Mutating a helical minibinder against a bacterial NlpC/P60 protein

The surface this binder covered on its target, a bacterial NlpC/P60 family protein, consisted mostly of loops, with a few helical residues alongside. It mixed exposed aromatic and aliphatic side chains with polar and charged groups.

Target sequence: MVGRSWLLGHADCWSLIRDYYRQEHGIALNDYSVEHEWWIDGKTRLYDDHWYEEGFREYQGPMRVGDMIMMQVSAPVTNHAGVYLGDGMMLHHLFGQLSQRYPYSGYFQERTVRVVRRKELL

The starting binder, 71 residues long: NNIFLMSEDEFFEYYDAKIKQFEKKLENFLKKASKLSPKRKKRIRRALRRAFYEIMGGLYKDTKKYQKALQ

Here is the predicted structure of the unmutated complex.
């Protein structure tokens, strides 16, 4: 059994992000063992505890294709993430098995806690 | 599907389809998650529904703002 949620599960979002960086940049990100819906009680912090050690660095300038967007959606910790695709679009997993190009809309912008970039791309 | 270009009727049809899909997948997951306690399943159901409906509401509001900006 894959230990990922098929819903707004952050292991599924992380798998999408791992695939993106492997395919588009040749970068191997670690796979973390986390419980289903780990974000609910705020004790497990998949994104918040690992982005820096994975080689991401916070970036304050204009967003570029390949930046990871860290978001907090109805949760006590970062529980959602996407990759900026340019032109106001992001790649993210919302629910189901769909990898989707969705607008990086006002709703998601308001819930963005951090935008990070691979150190190799600085 | 560009949700920002949908009419209000088209968006509600899209939204209703996504709600049905979400609810079906949620209950399917919880049915198959035999190692989760009933208490944990209840927490997951409540938390995921809250997040999902908040997102759908937020995307609806963003769609209305975008369409207004086109006028």
């Amino acid at each position: 059994m894959v230990g990922r949620s098929w819903l707004l599960g952050h292991a599924d979002c992380w798998s999408l992000i791992r695939d993106y960086y492997r395919q588009e940049h040749g970068i191997a990100l670690n796979d973390y063992s986390v419980e289903h819906e780990w974000w609910i009680d705020g004790k497990t912090r998949l994104y918040d505890d690992h982005w820096y050690e994975e080689g991401f660095r916070e970036y304050q300038g204009p967003m570029r294709v390949g930046d990871m967007i860290m978001m907090q959606v109805s949760a006590p910790v970062t529980n959602h993430a996407g990759v900026y695709l340019g032109d106001g679009m992001m790649l993210h997993h919302l629910f189901g098995q769909l990898s989707q190009r969705y607008p990086y809309s006002g709703y998601f912008q308001e819930r963005t806690v951090r935008v990070v970039r691979r150190k190799e791309l600085l | 599907n560009n949700i920002f270009l949908m009419s209000e009727d088209e968006f509600f049809e899209y939204y209703d389809a996504k709600i049905k899909q979400f609810e079906k997948k949620l209950e399917n997951f919880l049915k198959k998650a035999s190692k989760l306690s009933p208490k944990r399943k209840k927490r997951i159901r409540r938390a995921l529904r809250r997040a999902f409906y908040e997102i759908m509401g937020g995307l609806y509001k963003d769609t209305k703002k975008y369409q207004k900006a086109l006028q």

Every complex described here was modeled, and the binding outcomes are predictions drawn from those models, with nothing measured. Each mutant was built on and compared with the baseline, meaning the best design up to that point. All mutations were in the binder, and they were carried forward only where stated.

1. K25W replaced a first-helix lysine that rested against target Trp6. The mutant was a better predicted binder and became the baseline. The tryptophan lay against target Gly9 and Gly96, while binder Lys18 gained hydrogen bonds to target Gln97 and Gln100. Glycines leave the backbone exposed, which probably suited a broad, flat ring.

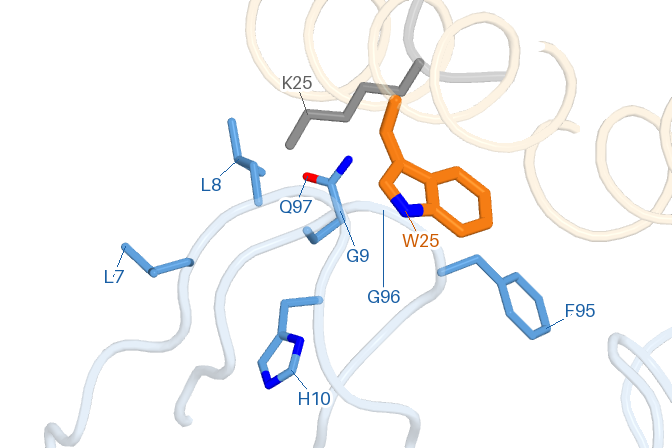
K25W near target Gly9, Phe95 and Gly96, with the old side chain in gray, the new one in orange and target residues in blue. Here and below, any dashes link polar atoms that lie close in one sampled model; a bond that most other predictions lack is treated as absent in the text.

2. Y14W enlarged a first-helix tyrosine that only grazed target Gln100. Predicted binding was about the same. The tryptophan merely brushed target Tyr102, so the extra ring seemed to find little to cover.

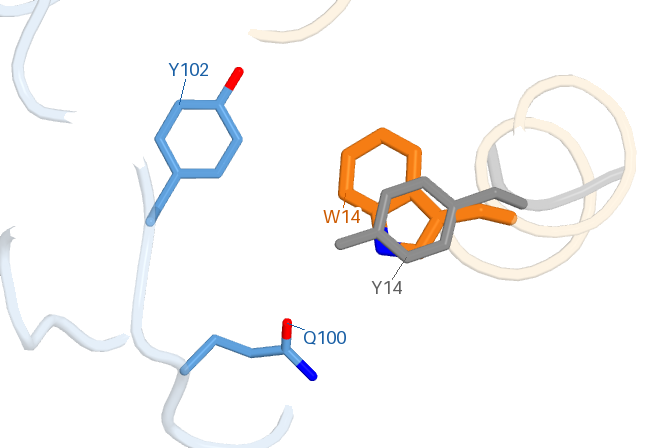
Y14W beside target Gln100 and Tyr102.

3. G58V added a side chain where the second helix made faint contact with target Tyr107. It underperformed badly in silico. Valine packed against that tyrosine, but binder Ile3 lost target Tyr102 and binder Asp62 lost target Gly106. A branched side chain may have kept the helix from seating closely.

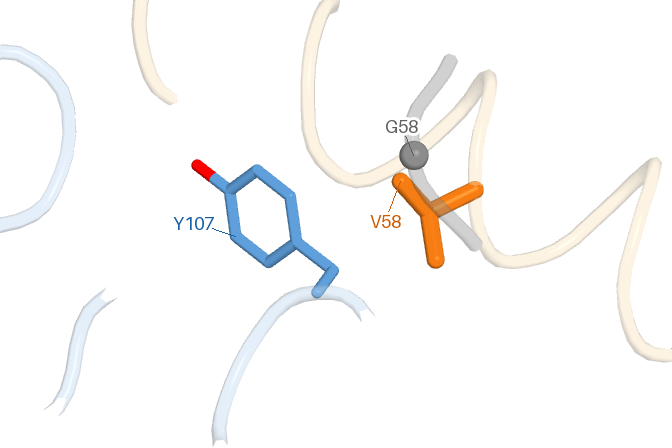
G58V next to target Tyr107.

4. K18M removed a first-helix lysine that hydrogen-bonded to target Gln97 and Gln100, and A51E replaced a second-helix alanine against target Phe95. The pair made a poorer predicted binder. Methionine kept the backbone hydrogen bond and packing with Gln97, while glutamate bonded to target His10 and Trp39. Burying a charge beside target Val73 and Phe95 plausibly cost more than those bonds returned, although neither mutation was tested alone.

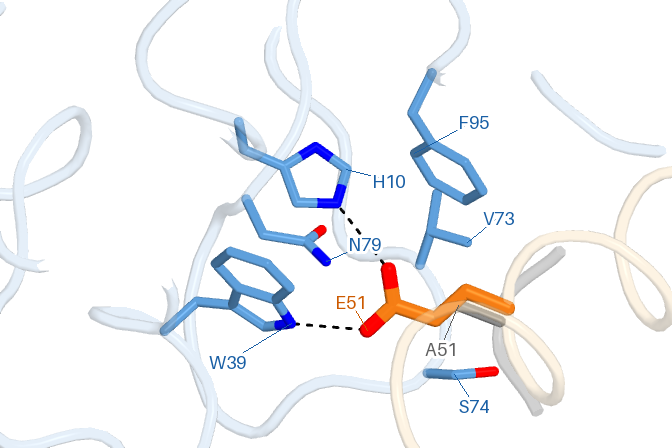
A51E among target His10, Trp39, Val73 and Phe95.

5. F29D changed a first-helix ring lying on target His36, and E54Q neutralized a second-helix glutamate that engaged target Tyr107 and Arg111. This was a far poorer predicted binder. The aspartate touched target Leu8 instead, and the glutamine traded the Arg111 salt bridge and Tyr107 contacts for a hydrogen bond to target Ser74. Losing the ring, the charge pair or both could have been responsible.

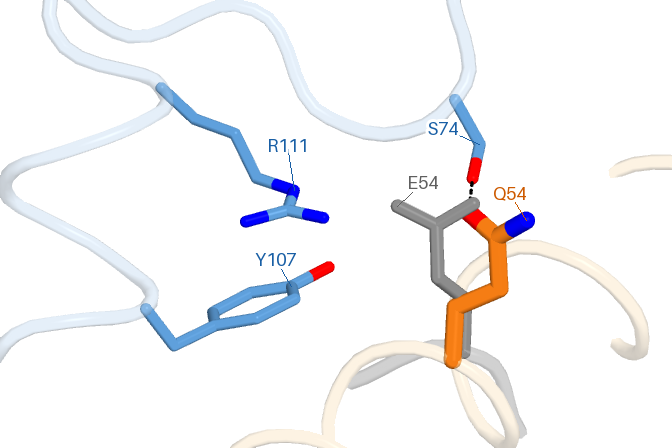
E54Q with target Ser74, Tyr107 and Arg111.

6. L48F swapped a second-helix leucine nestled among target Glu37, Trp39 and Phe95. The mutant ran level with the baseline in silico. Phenylalanine still reached both aromatic residues, suggesting that either hydrophobic side chain could fill this spot.

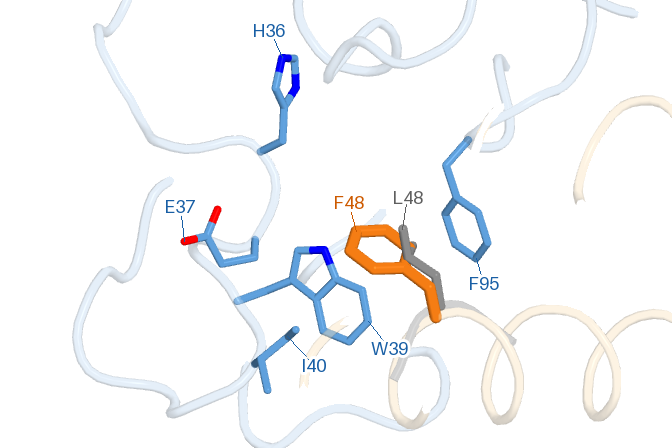
L48F near target Glu37, Trp39 and Phe95.

7. F4V shortened a loop residue resting on target Pro103, while W25N removed the ring covering target Gly9 and Gly96. Together they underperformed heavily in silico. Valine made no lasting target contact, and asparagine hydrogen-bonded to the Gly96 backbone but lost Gly9. The new bond apparently could not make up for losing two aromatic surfaces.

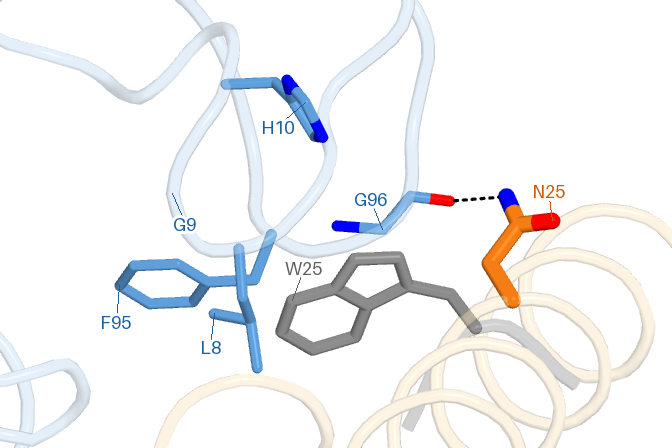
W25N beside target Gly9, Phe95 and Gly96.

8. K18V changed only the lysine that bonded to target Gln97 and Gln100. Predicted binding hardly moved. Valine retained the backbone hydrogen bond and packing with Gln97, so the lysine's side-chain bonds looked dispensable. That also made A51E the likelier problem in mutant 4.

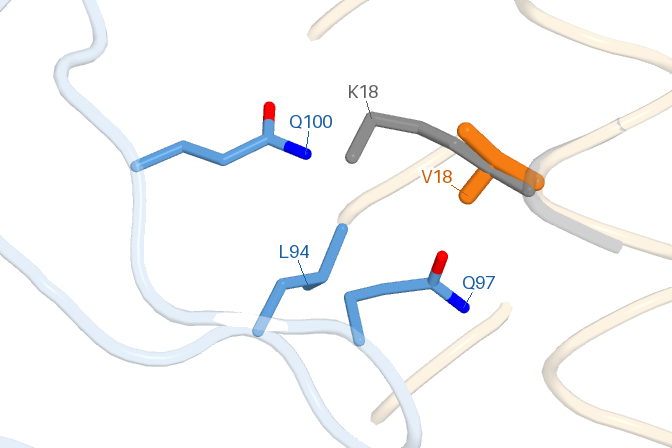
K18V with target Gln97 and Gln100.

9. F22A and F52V trimmed one ring from each helix, the first touching target Phe95 and the second target Leu94 and Gln97. The result was a much poorer predicted binder. Both smaller residues touched Phe95, but binder Leu48 lost it, and binder Lys18 lost hydrogen bonds. The packing around this target loop was probably left underfilled, with each mutation's share unknown.

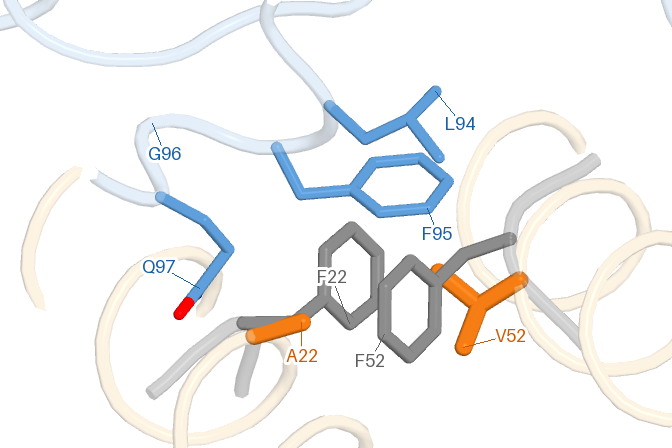
F22A and F52V around target Leu94, Phe95 and Gln97.

10. Q21R lengthened a first-helix glutamine that skimmed target Gly96 and Gln97, and F29Y added a hydroxyl to the ring on target His36. This mutant outperformed the baseline in silico, and both mutations were kept. Arginine lay along target Gly96, Gln97 and Leu98, while tyrosine packed against and hydrogen-bonded to target His36 and Glu37. Longer reach and a ring able to bond with polar neighbors may each have helped.

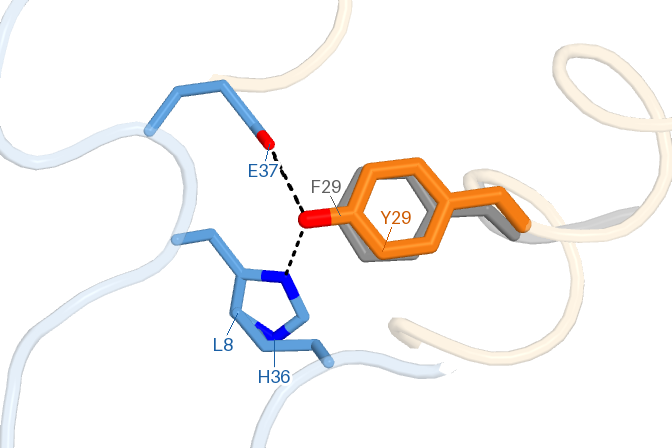
F29Y next to target His36 and Glu37.

11. E54D shortened the acid that contacted target Tyr107 and paired with target Arg111. It was an equally good predicted binder, more or less. Aspartate preserved the hydrogen bond, packing and salt bridge, suggesting that either chain length could deliver the carboxylate.

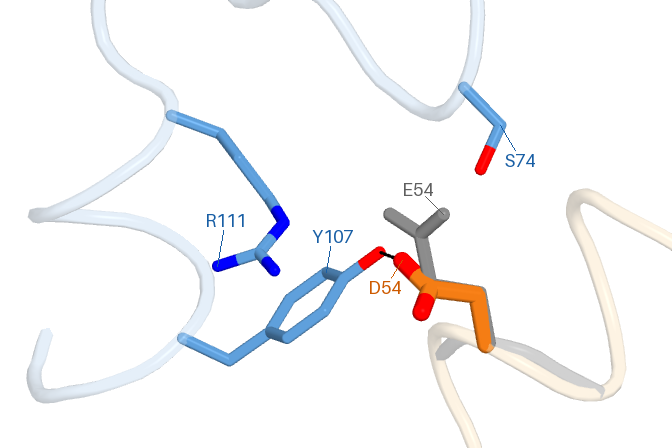
E54D near target Tyr107 and Arg111.

12. I3P altered a residue in the binder's N-terminal loop that leaned on target Tyr102. There was no clear change in silico. Proline touched both Tyr102 and target Pro103, but losses elsewhere, including the contact of binder Trp25 with target Trp6, may have offset the gain.

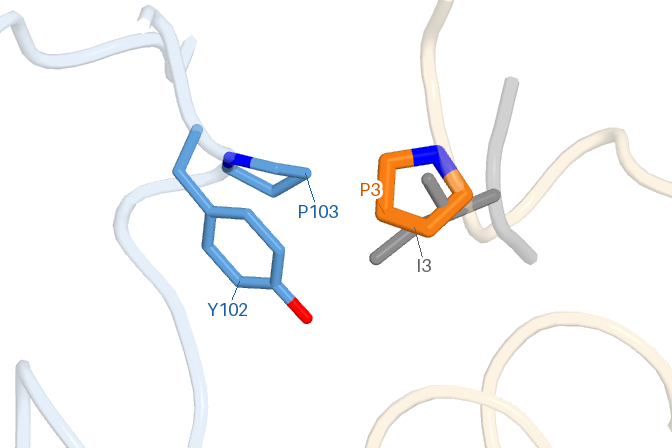
I3P beside target Tyr102 and Pro103.

13. E54H replaced the acid engaging target Tyr107 and Arg111, and L59P replaced a second-helix leucine against target Tyr102 and Phe108. The combination underperformed by a wide margin in silico. Histidine bonded to target Ser74 with no salt bridge, and proline held no stable target contact. Proline also lacks the backbone NH that a helix needs, so distortion may have compounded the lost charge.

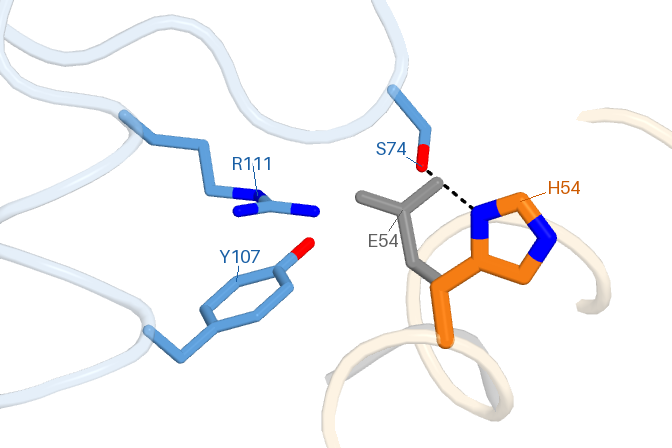
E54H with target Ser74, Tyr107 and Arg111.

14. F4L exchanged the loop phenylalanine sitting on target Pro103. The mutant was a comparable predicted binder. Leucine covered the same proline, so this contact did not appear to need an aromatic ring.

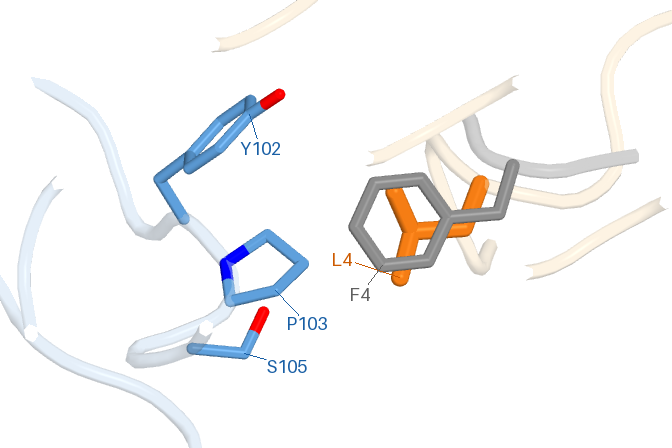
F4L near target Tyr102, Pro103 and Ser105.

15. Y14W changed a tyrosine at the fringe of target Gln100 and Tyr102, and K61R changed a second-helix lysine with no regular target partner. In silico, the pair roughly matched the baseline. Tryptophan now packed against Tyr102, while arginine remained unengaged. Contacts elsewhere came and went, perhaps cancelling out.

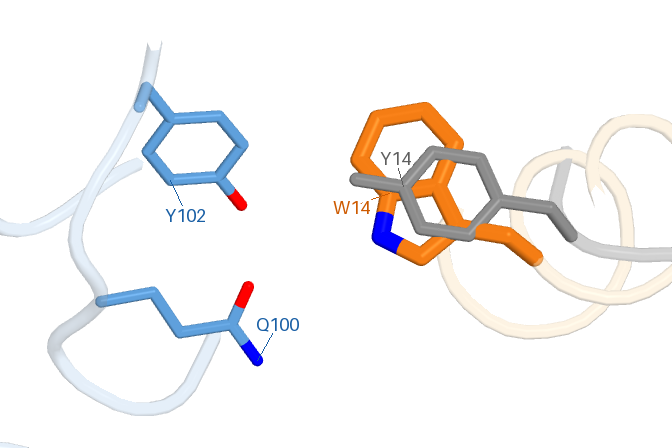
Y14W with target Gln100 and Tyr102.

16. I3P and E54D were combined, replacing the isoleucine on target Tyr102 and the glutamate on target Tyr107 and Arg111. Although each had been neutral alone, together they gave a better predicted binder and became the baseline. Proline added target Pro103, and aspartate kept the glutamate's partners. Binder Asn2 also reached Pro103, and binder Tyr14 bonded to target Gln100. Small benefits may have added up, but the contacts did not fully explain why both were needed.

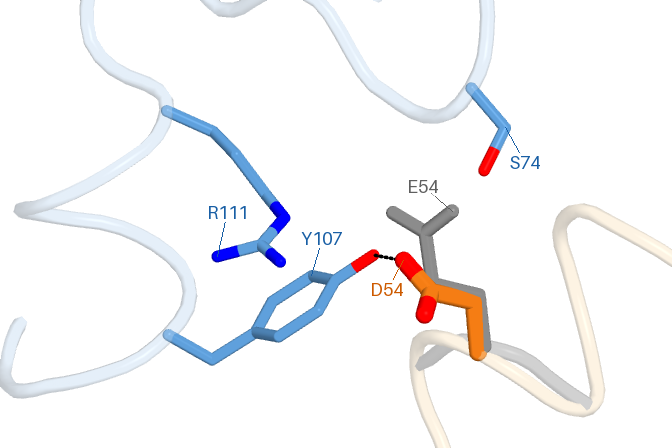
E54D beside target Ser74, Tyr107 and Arg111.

17. N2W replaced the loop asparagine on target Pro103, while W25K removed a tryptophan that by now touched target Trp6, Phe95 and Gly96 and bonded to the Trp6 backbone. A far poorer predicted binder resulted. The new tryptophan found no steady partner, and lysine kept only Gly96. Given mutant 1, losing binder Trp25 probably mattered, though N2W may have contributed.

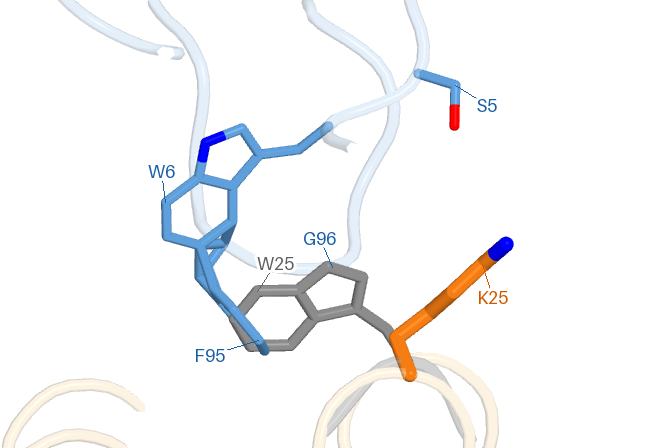
W25K among target Trp6, Phe95 and Gly96.

18. K18Q changed the lysine bonded to target Gln97 and Gln100, and F22L changed the ring against target Phe95. This mutant strongly underperformed in silico. Glutamine kept only the backbone bond to Gln97. Leucine still touched Phe95, but binder Trp25 no longer did. Since valine had been tolerated at position 18, F22L was the likelier cause, though it was not isolated.

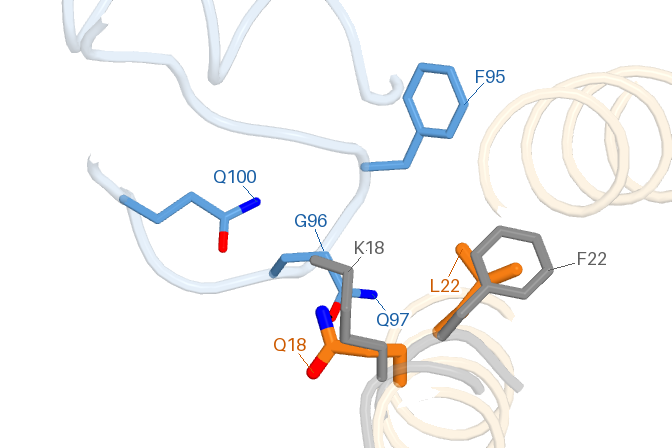
K18Q and F22L near target Phe95, Gln97 and Gln100.

The best design overall was mutant 16, carrying I3P, Q21R, K25W, F29Y and E54D. It was a far better predicted binder than the start, and its interface was modeled with confidence.

Its sequence: NNPFLMSEDEFFEYYDAKIKRFEKWLENYLKKASKLSPKRKKRIRRALRRAFYDIMGGLYKDTKKYQKALQ

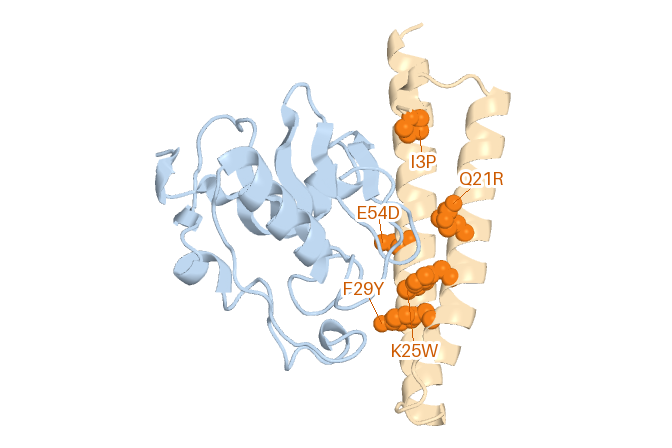
The whole final complex, with the target in pale blue, the binder in pale orange and side chains that differ from the start as orange spheres.

On the binder's first helix, the predictions favored broad side chains over the target's loops. The clearest case was tryptophan at 25, against target Trp6, Phe95 and Gly96. Paired mutations also supported arginine at 21, tyrosine at 29 by target His36 and Glu37, and phenylalanine at 22 by target Phe95.

On the second helix, they favored glycine at 58, leucine or phenylalanine at 48, and, on evidence from pairs, alanine at 51, phenylalanine at 52, leucine at 59 and an acid at 54 facing target Arg111. Aspartate there did best with proline at binder position 3. Binder positions 4, 14, 18 and 61 each tolerated at least one substitution.

The predictions argued against bulk at 58 and, less directly, against a buried charge at 51, proline at 59, a neutral residue at 54, and smaller replacements for the rings surrounding target Phe95.